The target is a bacterial ankyrin repeat domain-containing protein.

Target sequence: MVKEFVIAAHGNLEKTKVMLAAEPGLVNATWDWGGGDFEQAIGGAGHMGRKDIADFLISQGARMDIFVAAMLGDLDLVKAWLQAQPHQATARGPHGIPLLVHAQMGAKNGVKEASGVVEFLQSMAASQKA

Starting nanobody, numbered sequentially along the chain: QVQLVESGGGSAQPGGSLRLSCAVSGSTEDAFNWGWFRQAPGKQRELVARILPSVNIINYADSVKGRFTISRDNGWNTVYLQSNSLKPEDSAVYYCNVYSLAEEEDSLEEYWGQGTQVTVSS

The two are predicted to dock like this:
């Protein structure tokens, strides 16, 4: 049940809706792919750049993280997270996928605000100095 | 750098089958998303199937679910799309695609093949 739901959230909005309606407890359920590779449904939507699925899950009570915020193009939230937790700039999301890649996937999938996060993250990496 | 070459396209009758192949060369250790897309004349390119290599997650477009199967060999030297129960609506140029991390990590690269034509007659 949990694995199938997490898989559905990677690209199938209608199946995600149907499964969650039948089992509301799935909204924040976590699947371990092995070796500590943990993923919630919203994490799959995040690295796949699926704003429609991410928005639906948030509307149903899914917890968000910096990776999803980056895909959604929420620059203010990404900045606030990095101010509070600077190490998240080098953290990796599900499957080891970097923060910048989440923003890039959002931008490639038409989330216009994600381009601003891409620019911010790239400028931050370029300016990292002693 | 990844290079992709599709093959296995051709003509089929309705209800027939074709097996598309994507020959993969170059470094694939940083690849994290493999897909098949298709584009019919005058239409937008659309996702057909995708697979995430680290966890073998597979997603299909609703229009092909139950009829098409994405797979790969153990070394990721070839990615396949087994296309069964073909319909005239499946006629398109089929492309394989890879998303990979750049050498300077934290950045995305995408690779596309040249495409292979699938034509399903009436």
């Amino acid at each position: 049940m949990v694995k199938e739901f997490v898989i559905a959230a990677h690209g199938n909005l209608e199946k995600t809706k149907v499964m969650l309606a039948a089992e509301p407890g799935l909204v924040n359920a976590t699947w371990d792919w092995g070796g500590g590779d943990f993923e919630q449904a919203i994490g799959g939507a995040g690295h796949m750049g699926r704003k429609d699925i991410a928005d639906f899950l948030i509307s149903q009570g899914a917890r968000m993280d910096i990776f999803v915020a980056a895909m959604l193009g929420d620059l203010d939230l990404v900045k606030a997270w990095l101010q509070a937790q600077p190490h998240q700039a080098t953290a990796r999301g599900p499957h080891g996928i970097p923060l910048l890649v989440h923003a890039q996937m959002g931008a490639k999938n038409g989330v216009k605000e994600a381009s601003g996060v891409v620019e911010f993250l790239q400028s931050m990496a370029a300016s990292q100095k002693a | 750098q990844v290079q992709l070459v599709e093959s296995g396209g051709g003509s089929a009758q309705p209800g027939g089958s074709l097996r598309l192949s994507c020959a993969v060369s170059g470094s694939t250790e940083d690849a994290f998303n493999w897909g098949w897309f298709r584009q019919a004349p005058g239409k937008q390119r659309e996702l057909v199937a995708r697979i995430l290599p680290s966890v073998n997650i597979i997603n299909y477009a609703d229009s092909v679910k139950g009829r098409f199967t994405i797979s790969r060999d153990n070394g990721w030297n070839t990615v396949y799309l087994q296309s069964n129960s073909l319909k005239p609506e499946d006629s398109a140029v089929y492309y394989c695609n890879v998303y990979s991390l750049a050498e300077e990590e934290d950045s995305l690269e995408e690779y596309w093949g040249q495409g292979t034509q699938v034509t399903v007659s009436s």

Every structure and outcome here is a computational prediction, with no experimental measurement behind it.

The first mutant swaps L to R at position 52, in the binder's CDR2, and the model says this greatly weakens the interface. In the starting design, our template, L52 packs against target H47. The arginine mutant has no reliable pose, but a long, charged side chain is plausibly a poor substitute for a compact hydrophobic one here.

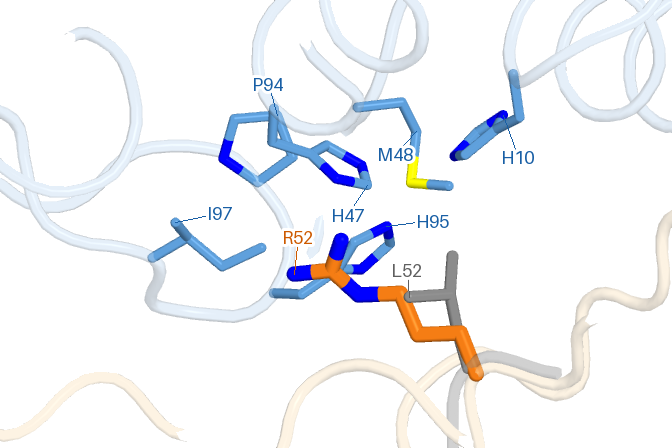
L to R at position 52, overlaid on the template's pose near target H47, M48 and H95, with the old side chain gray, the new one orange and target residues blue. Here and below, any dashes link polar atoms that lie close in one sampled model; the text goes by what most predictions agree on, which may be fewer bonds.

Where I to W is made at position 57, also in CDR2, predicted affinity slips. Isoleucine fits against three target residues at once: I7, H10 and W33. The model cannot place the mutant with confidence, and I suspect the rigid indole is the wrong shape for that patch.

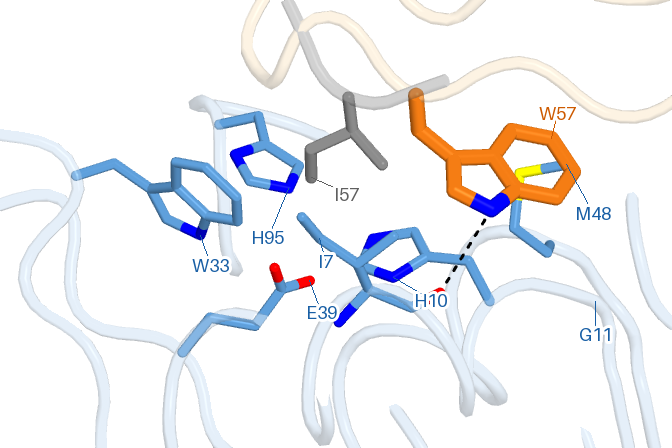
I to W at position 57, with target I7, H10 and W33.

The binder bearing S to Y at position 107, in CDR3, is predicted to engage the target less tightly than the template does. The serine rests against L100 on a target helix. The mutant's pose is uncertain, though there may simply be too little room for a ring.

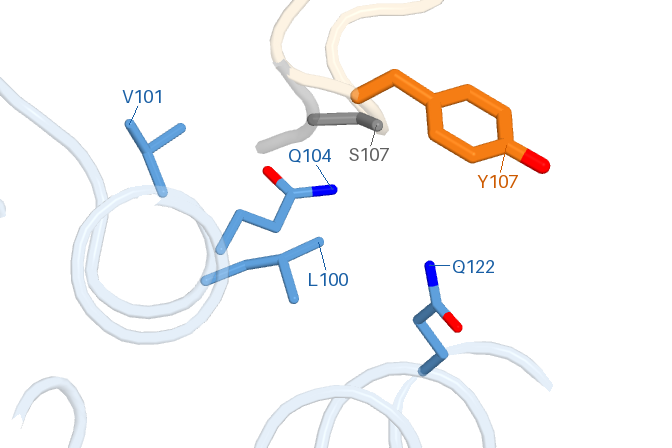
S to Y at position 107, overlaid on the template's pose beside target L100, V101 and Q104.

The mutant with S to G at position 107 is likely to bind about as well as the template. Glycine gives up the packing on target L100 and only grazes L100, V101 and Q104. The serine side chain therefore seems to contribute little at this stage, and the template stays as it is.

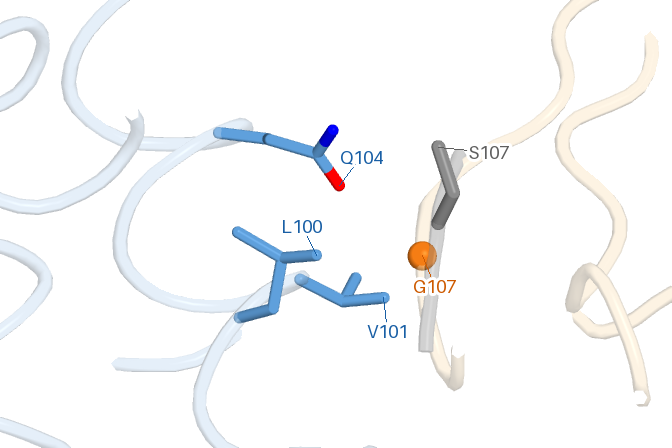
S to G at position 107, with target L100, V101 and Q104.

For F to I at position 32 together with V to Y at position 55, predicted binding is much lower. In the template, F32 of CDR1 lies on target I97 and V101, while V55 of CDR2 meets target W33 and H95. One hydrophobic contact loses its ring and the other gains bulk, but no dependable pose emerges, and either swap could be responsible.

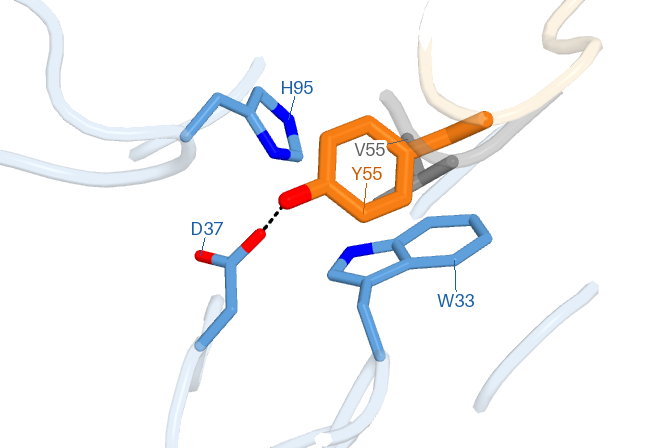
V to Y at position 55, with target W33, D37 and H95.

With the template as the baseline, I to T at position 57 plus L to Y at position 108 sharply lowers computed affinity. Threonine offers less nonpolar surface to target I7, H10 and W33. Tyrosine replaces a CDR3 leucine that packs on target Q104 and K108 and hydrogen bonds to Q104 through the backbone. The new arrangement is unresolved, and I cannot apportion the loss.

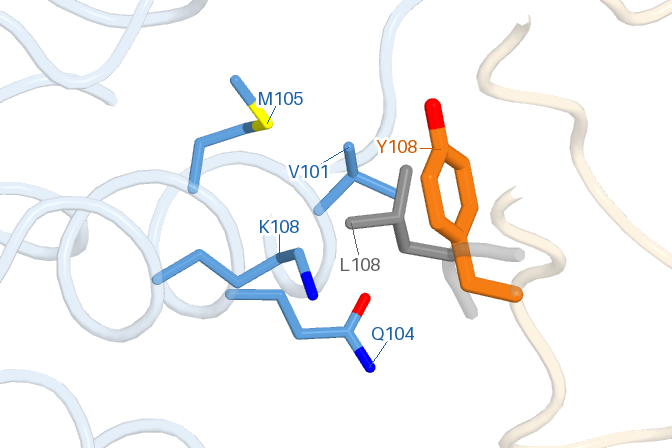
L to Y at position 108, overlaid on the template's pose near target Q104, M105 and K108.

The model says L to A at position 52 weakens the interface severely. A methyl group probably cannot reach target H47 as leucine does, although the pose is too uncertain to show this. Since arginine also fares badly, the position seems to need both leucine's size and its nonpolar character.

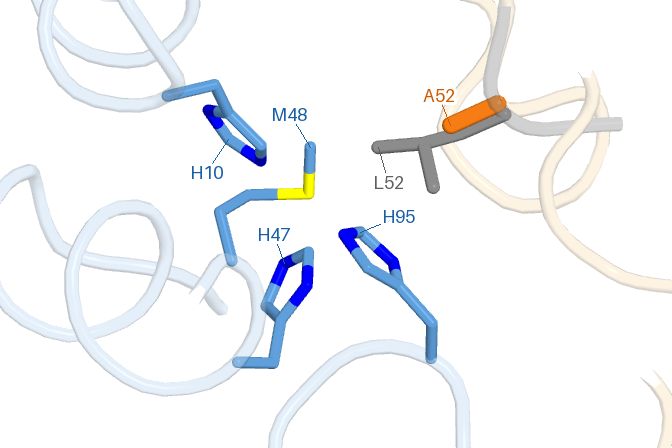
L to A at position 52, overlaid on the template's pose near target H10, H47 and M48.

Where N to L is made at position 33, in CDR1, predicted affinity climbs steeply. Asparagine only brushes target M48, whereas leucine packs on both M48 and M105. Flexible, nonpolar methionines are natural partners for leucine, and burying it avoids the cost of stripping water from an amide. Binder F32 also gains target M105, and binder L108 gains target V101. This mutant becomes the template.

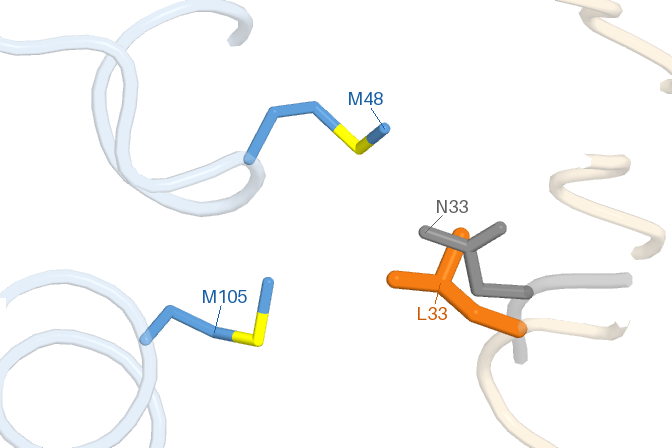
N to L at position 33, with target M48 and M105.

The binder bearing F to H at position 32 is expected to engage the target far less tightly than the new template does. Phenylalanine now covers target I97, V101 and M105, an entirely hydrophobic surface. The mutant has no trustworthy pose, but a smaller, polar ring would presumably find little to satisfy it there.

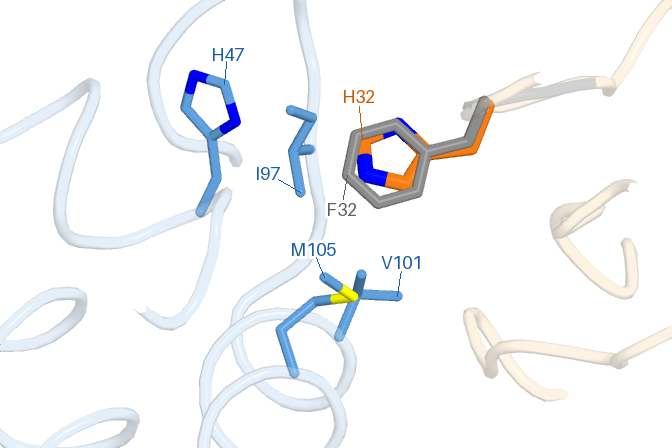
F to H at position 32, with target I97, V101 and M105.

The mutant with S to L at position 107 is likely to bind much less avidly than the template. In this template the serine hydrogen bonds to target Q104, which a leucine side chain cannot do, and the model no longer settles on a pose. Taken with tyrosine and glycine, this suggests that staying small matters most here.

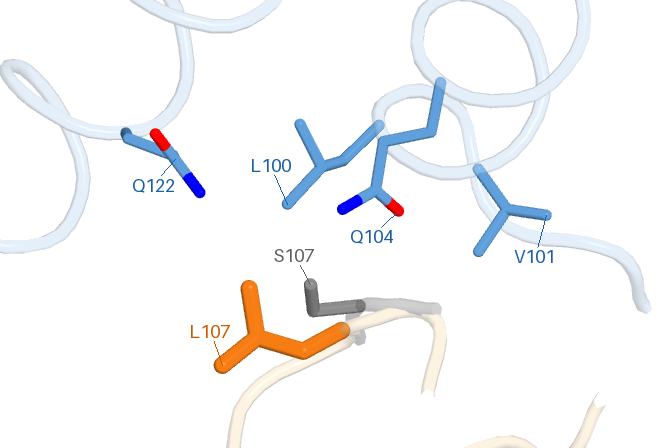
S to L at position 107, with target L100, V101 and Q104.

For S to N at position 54, in CDR2, computed binding is far lower. Both residues make only glancing contact with target H95. Binder F32 does lose its packing on target M105, but the contacts do not really explain so large a drop.

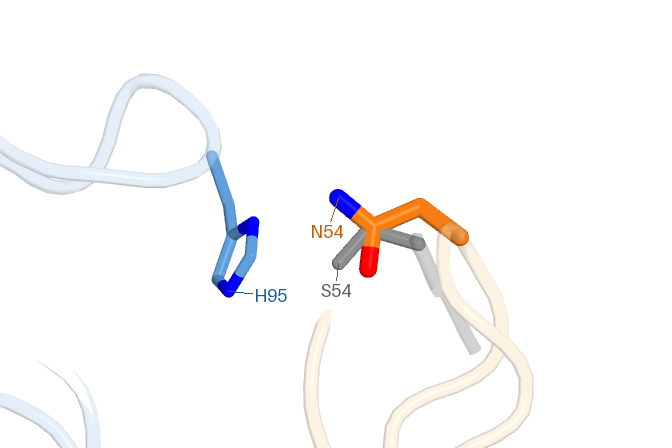
S to N at position 54, with target H95.

Against the template, I to S at position 57 plus Y to N at position 99 greatly lowers predicted affinity. Serine keeps target H10 but loses I7 and W33. In CDR3, asparagine trades tyrosine's packing on target M105 for a hydrogen bond to target K108. Elsewhere, binder F32 leaves M105, L108 leaves K108, S107 exchanges its Q104 hydrogen bond for packing on L100, and binder R50 comes near the like-charged K108. The pair appears to surrender more packing than one polar contact can repay.

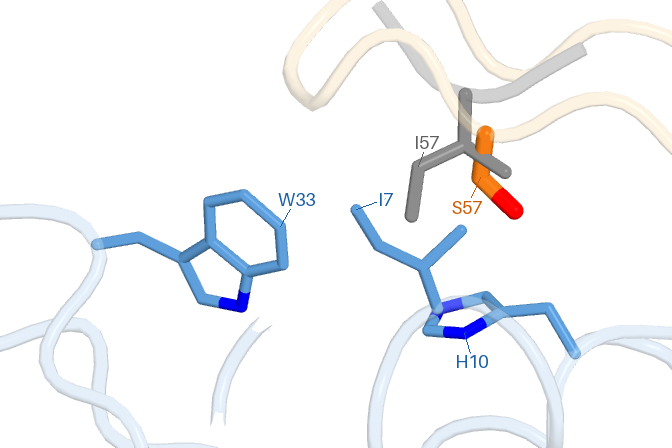
I to S at position 57, with target I7, H10 and W33.

The model says D to R at position 30, combined with E to D at position 110, strengthens the interface. In CDR3, the shorter aspartate keeps the salt bridge to target K108 and now packs against it too. In CDR1, D30 has no persistent target contact, while R30 sits near target R92, which should be repulsive. Binder F32 also loses target M105. The snugger salt bridge is a tempting explanation, but neither swap is tested alone. Both go into the template.

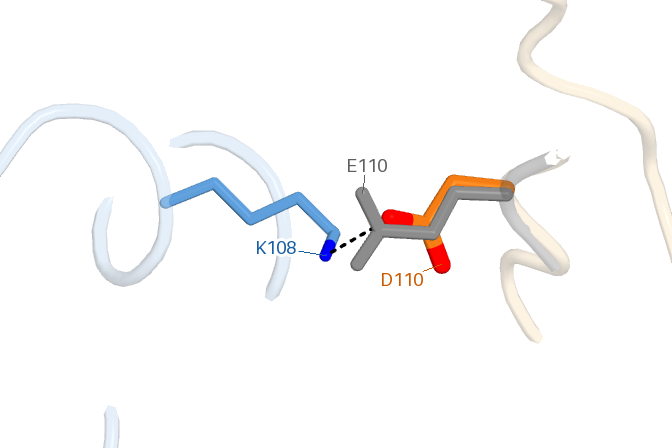
E to D at position 110, with target K108.

Where L to M at position 33 and Y to K at position 99 are made together, predicted affinity falls steeply. The new side chains keep their predecessors' partners, target M48 and M105 respectively, yet binder F32 loses target I97 and binder L108 loses target V101. Two more flexible side chains, one of them charged, may support the surrounding packing less well, though their effects cannot be separated.

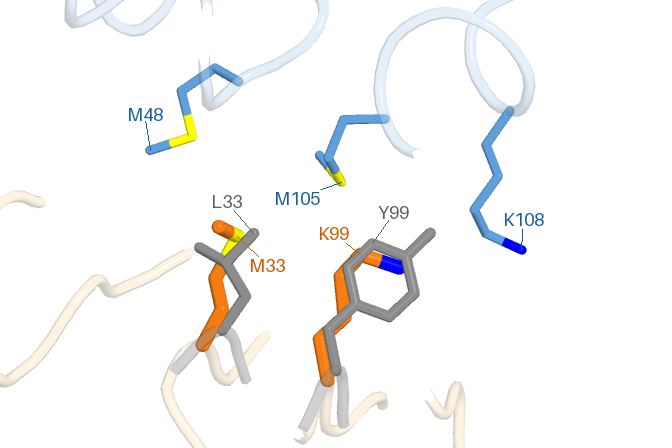
Y to K at position 99 and L to M at position 33, with target M48, M105 and K108.

The binder bearing L to I at position 101, in CDR3, is predicted to engage the target more tightly than the template does. Leucine packs on target P98, and isoleucine keeps that contact while adding target V101. The two are the same size, so moving the branch toward the backbone seems to give a better fit. The swap joins the template.

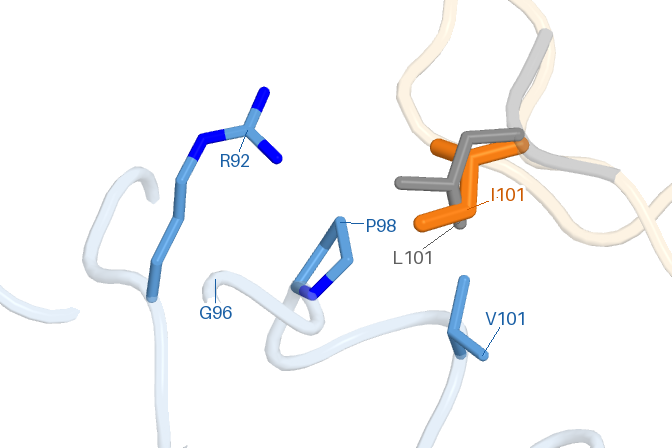
L to I at position 101, with target P98 and V101.

The mutant with I to M at position 57 and D to S at position 110 is likely to bind far less avidly than the template. Methionine holds on to target I7 and H10 but exchanges W33 for M48. Serine forfeits the salt bridge and scarcely reaches target K108. Either loss could plausibly account for the drop.

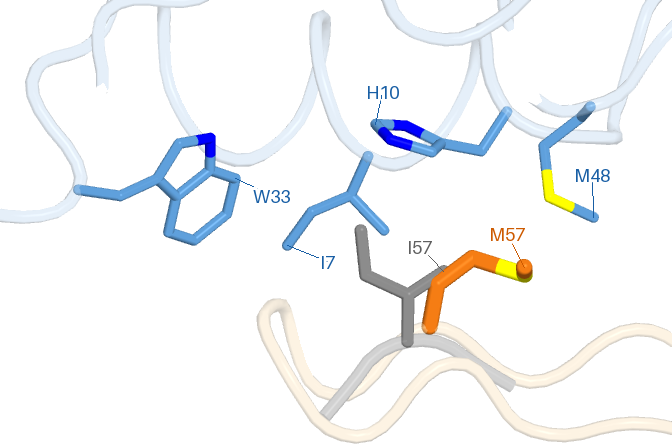
I to M at position 57, with target I7, H10, W33 and M48.

For S to A at position 54 with E to I at position 105, predicted binding is about steady. Alanine packs on target H95, which serine only skims, while the CDR3 residue at 105 stays at the fringe of target L100 either way. Binder F32 gains target H47, and binder D110 loses its packing on target K108. These changes may offset each other, and neither swap is kept.

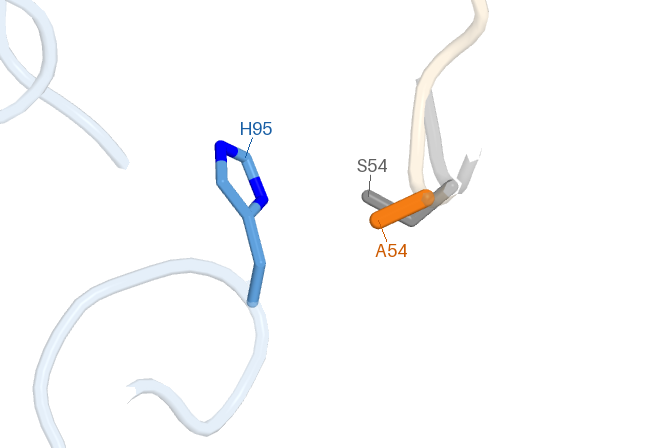
S to A at position 54, with target H95.

The best design overall carries D to R at position 30, N to L at position 33, L to I at position 101 and E to D at position 110. It is predicted to bind far better than the starting nanobody, and its interface is modelled with confidence.

Final sequence: QVQLVESGGGSAQPGGSLRLSCAVSGSTERAFLWGWFRQAPGKQRELVARILPSVNIINYADSVKGRFTISRDNGWNTVYLQSNSLKPEDSAVYYCNVYSIAEEEDSLEDYWGQGTQVTVSS

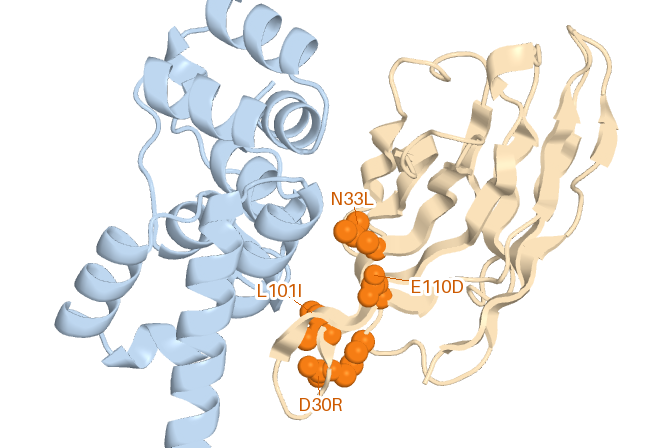
The final complex, with the target pale blue, the binder pale orange and side chains that differ from the start as orange spheres.

For this target, the predictions favor closely fitted hydrophobic side chains with charge at the rim. The binder does best with phenylalanine at 32 on target I97 and V101, leucine at 33 on target M48, and isoleucine at 101 on target P98 and V101. Isoleucine at 57 spans target I7, H10 and W33, and no mutant replacing it does as well. Leucine is also preferred at 52, although its contact with target H47 is not evident in the final model.

Binder V55 on target W33 and H95, Y99 on target M105 and K108, and L108 on target V101, Q104 and K108 look worth keeping, with the caveat that they are only changed in pairs of swaps. At the rim, the final model pairs binder D110 with target K108 and binder D106 with target R92, so acidic side chains suit those places. The predictions argue against bulk at 107, asparagine at 54, and polar or charged replacements for the hydrophobic residues at 32 and 52.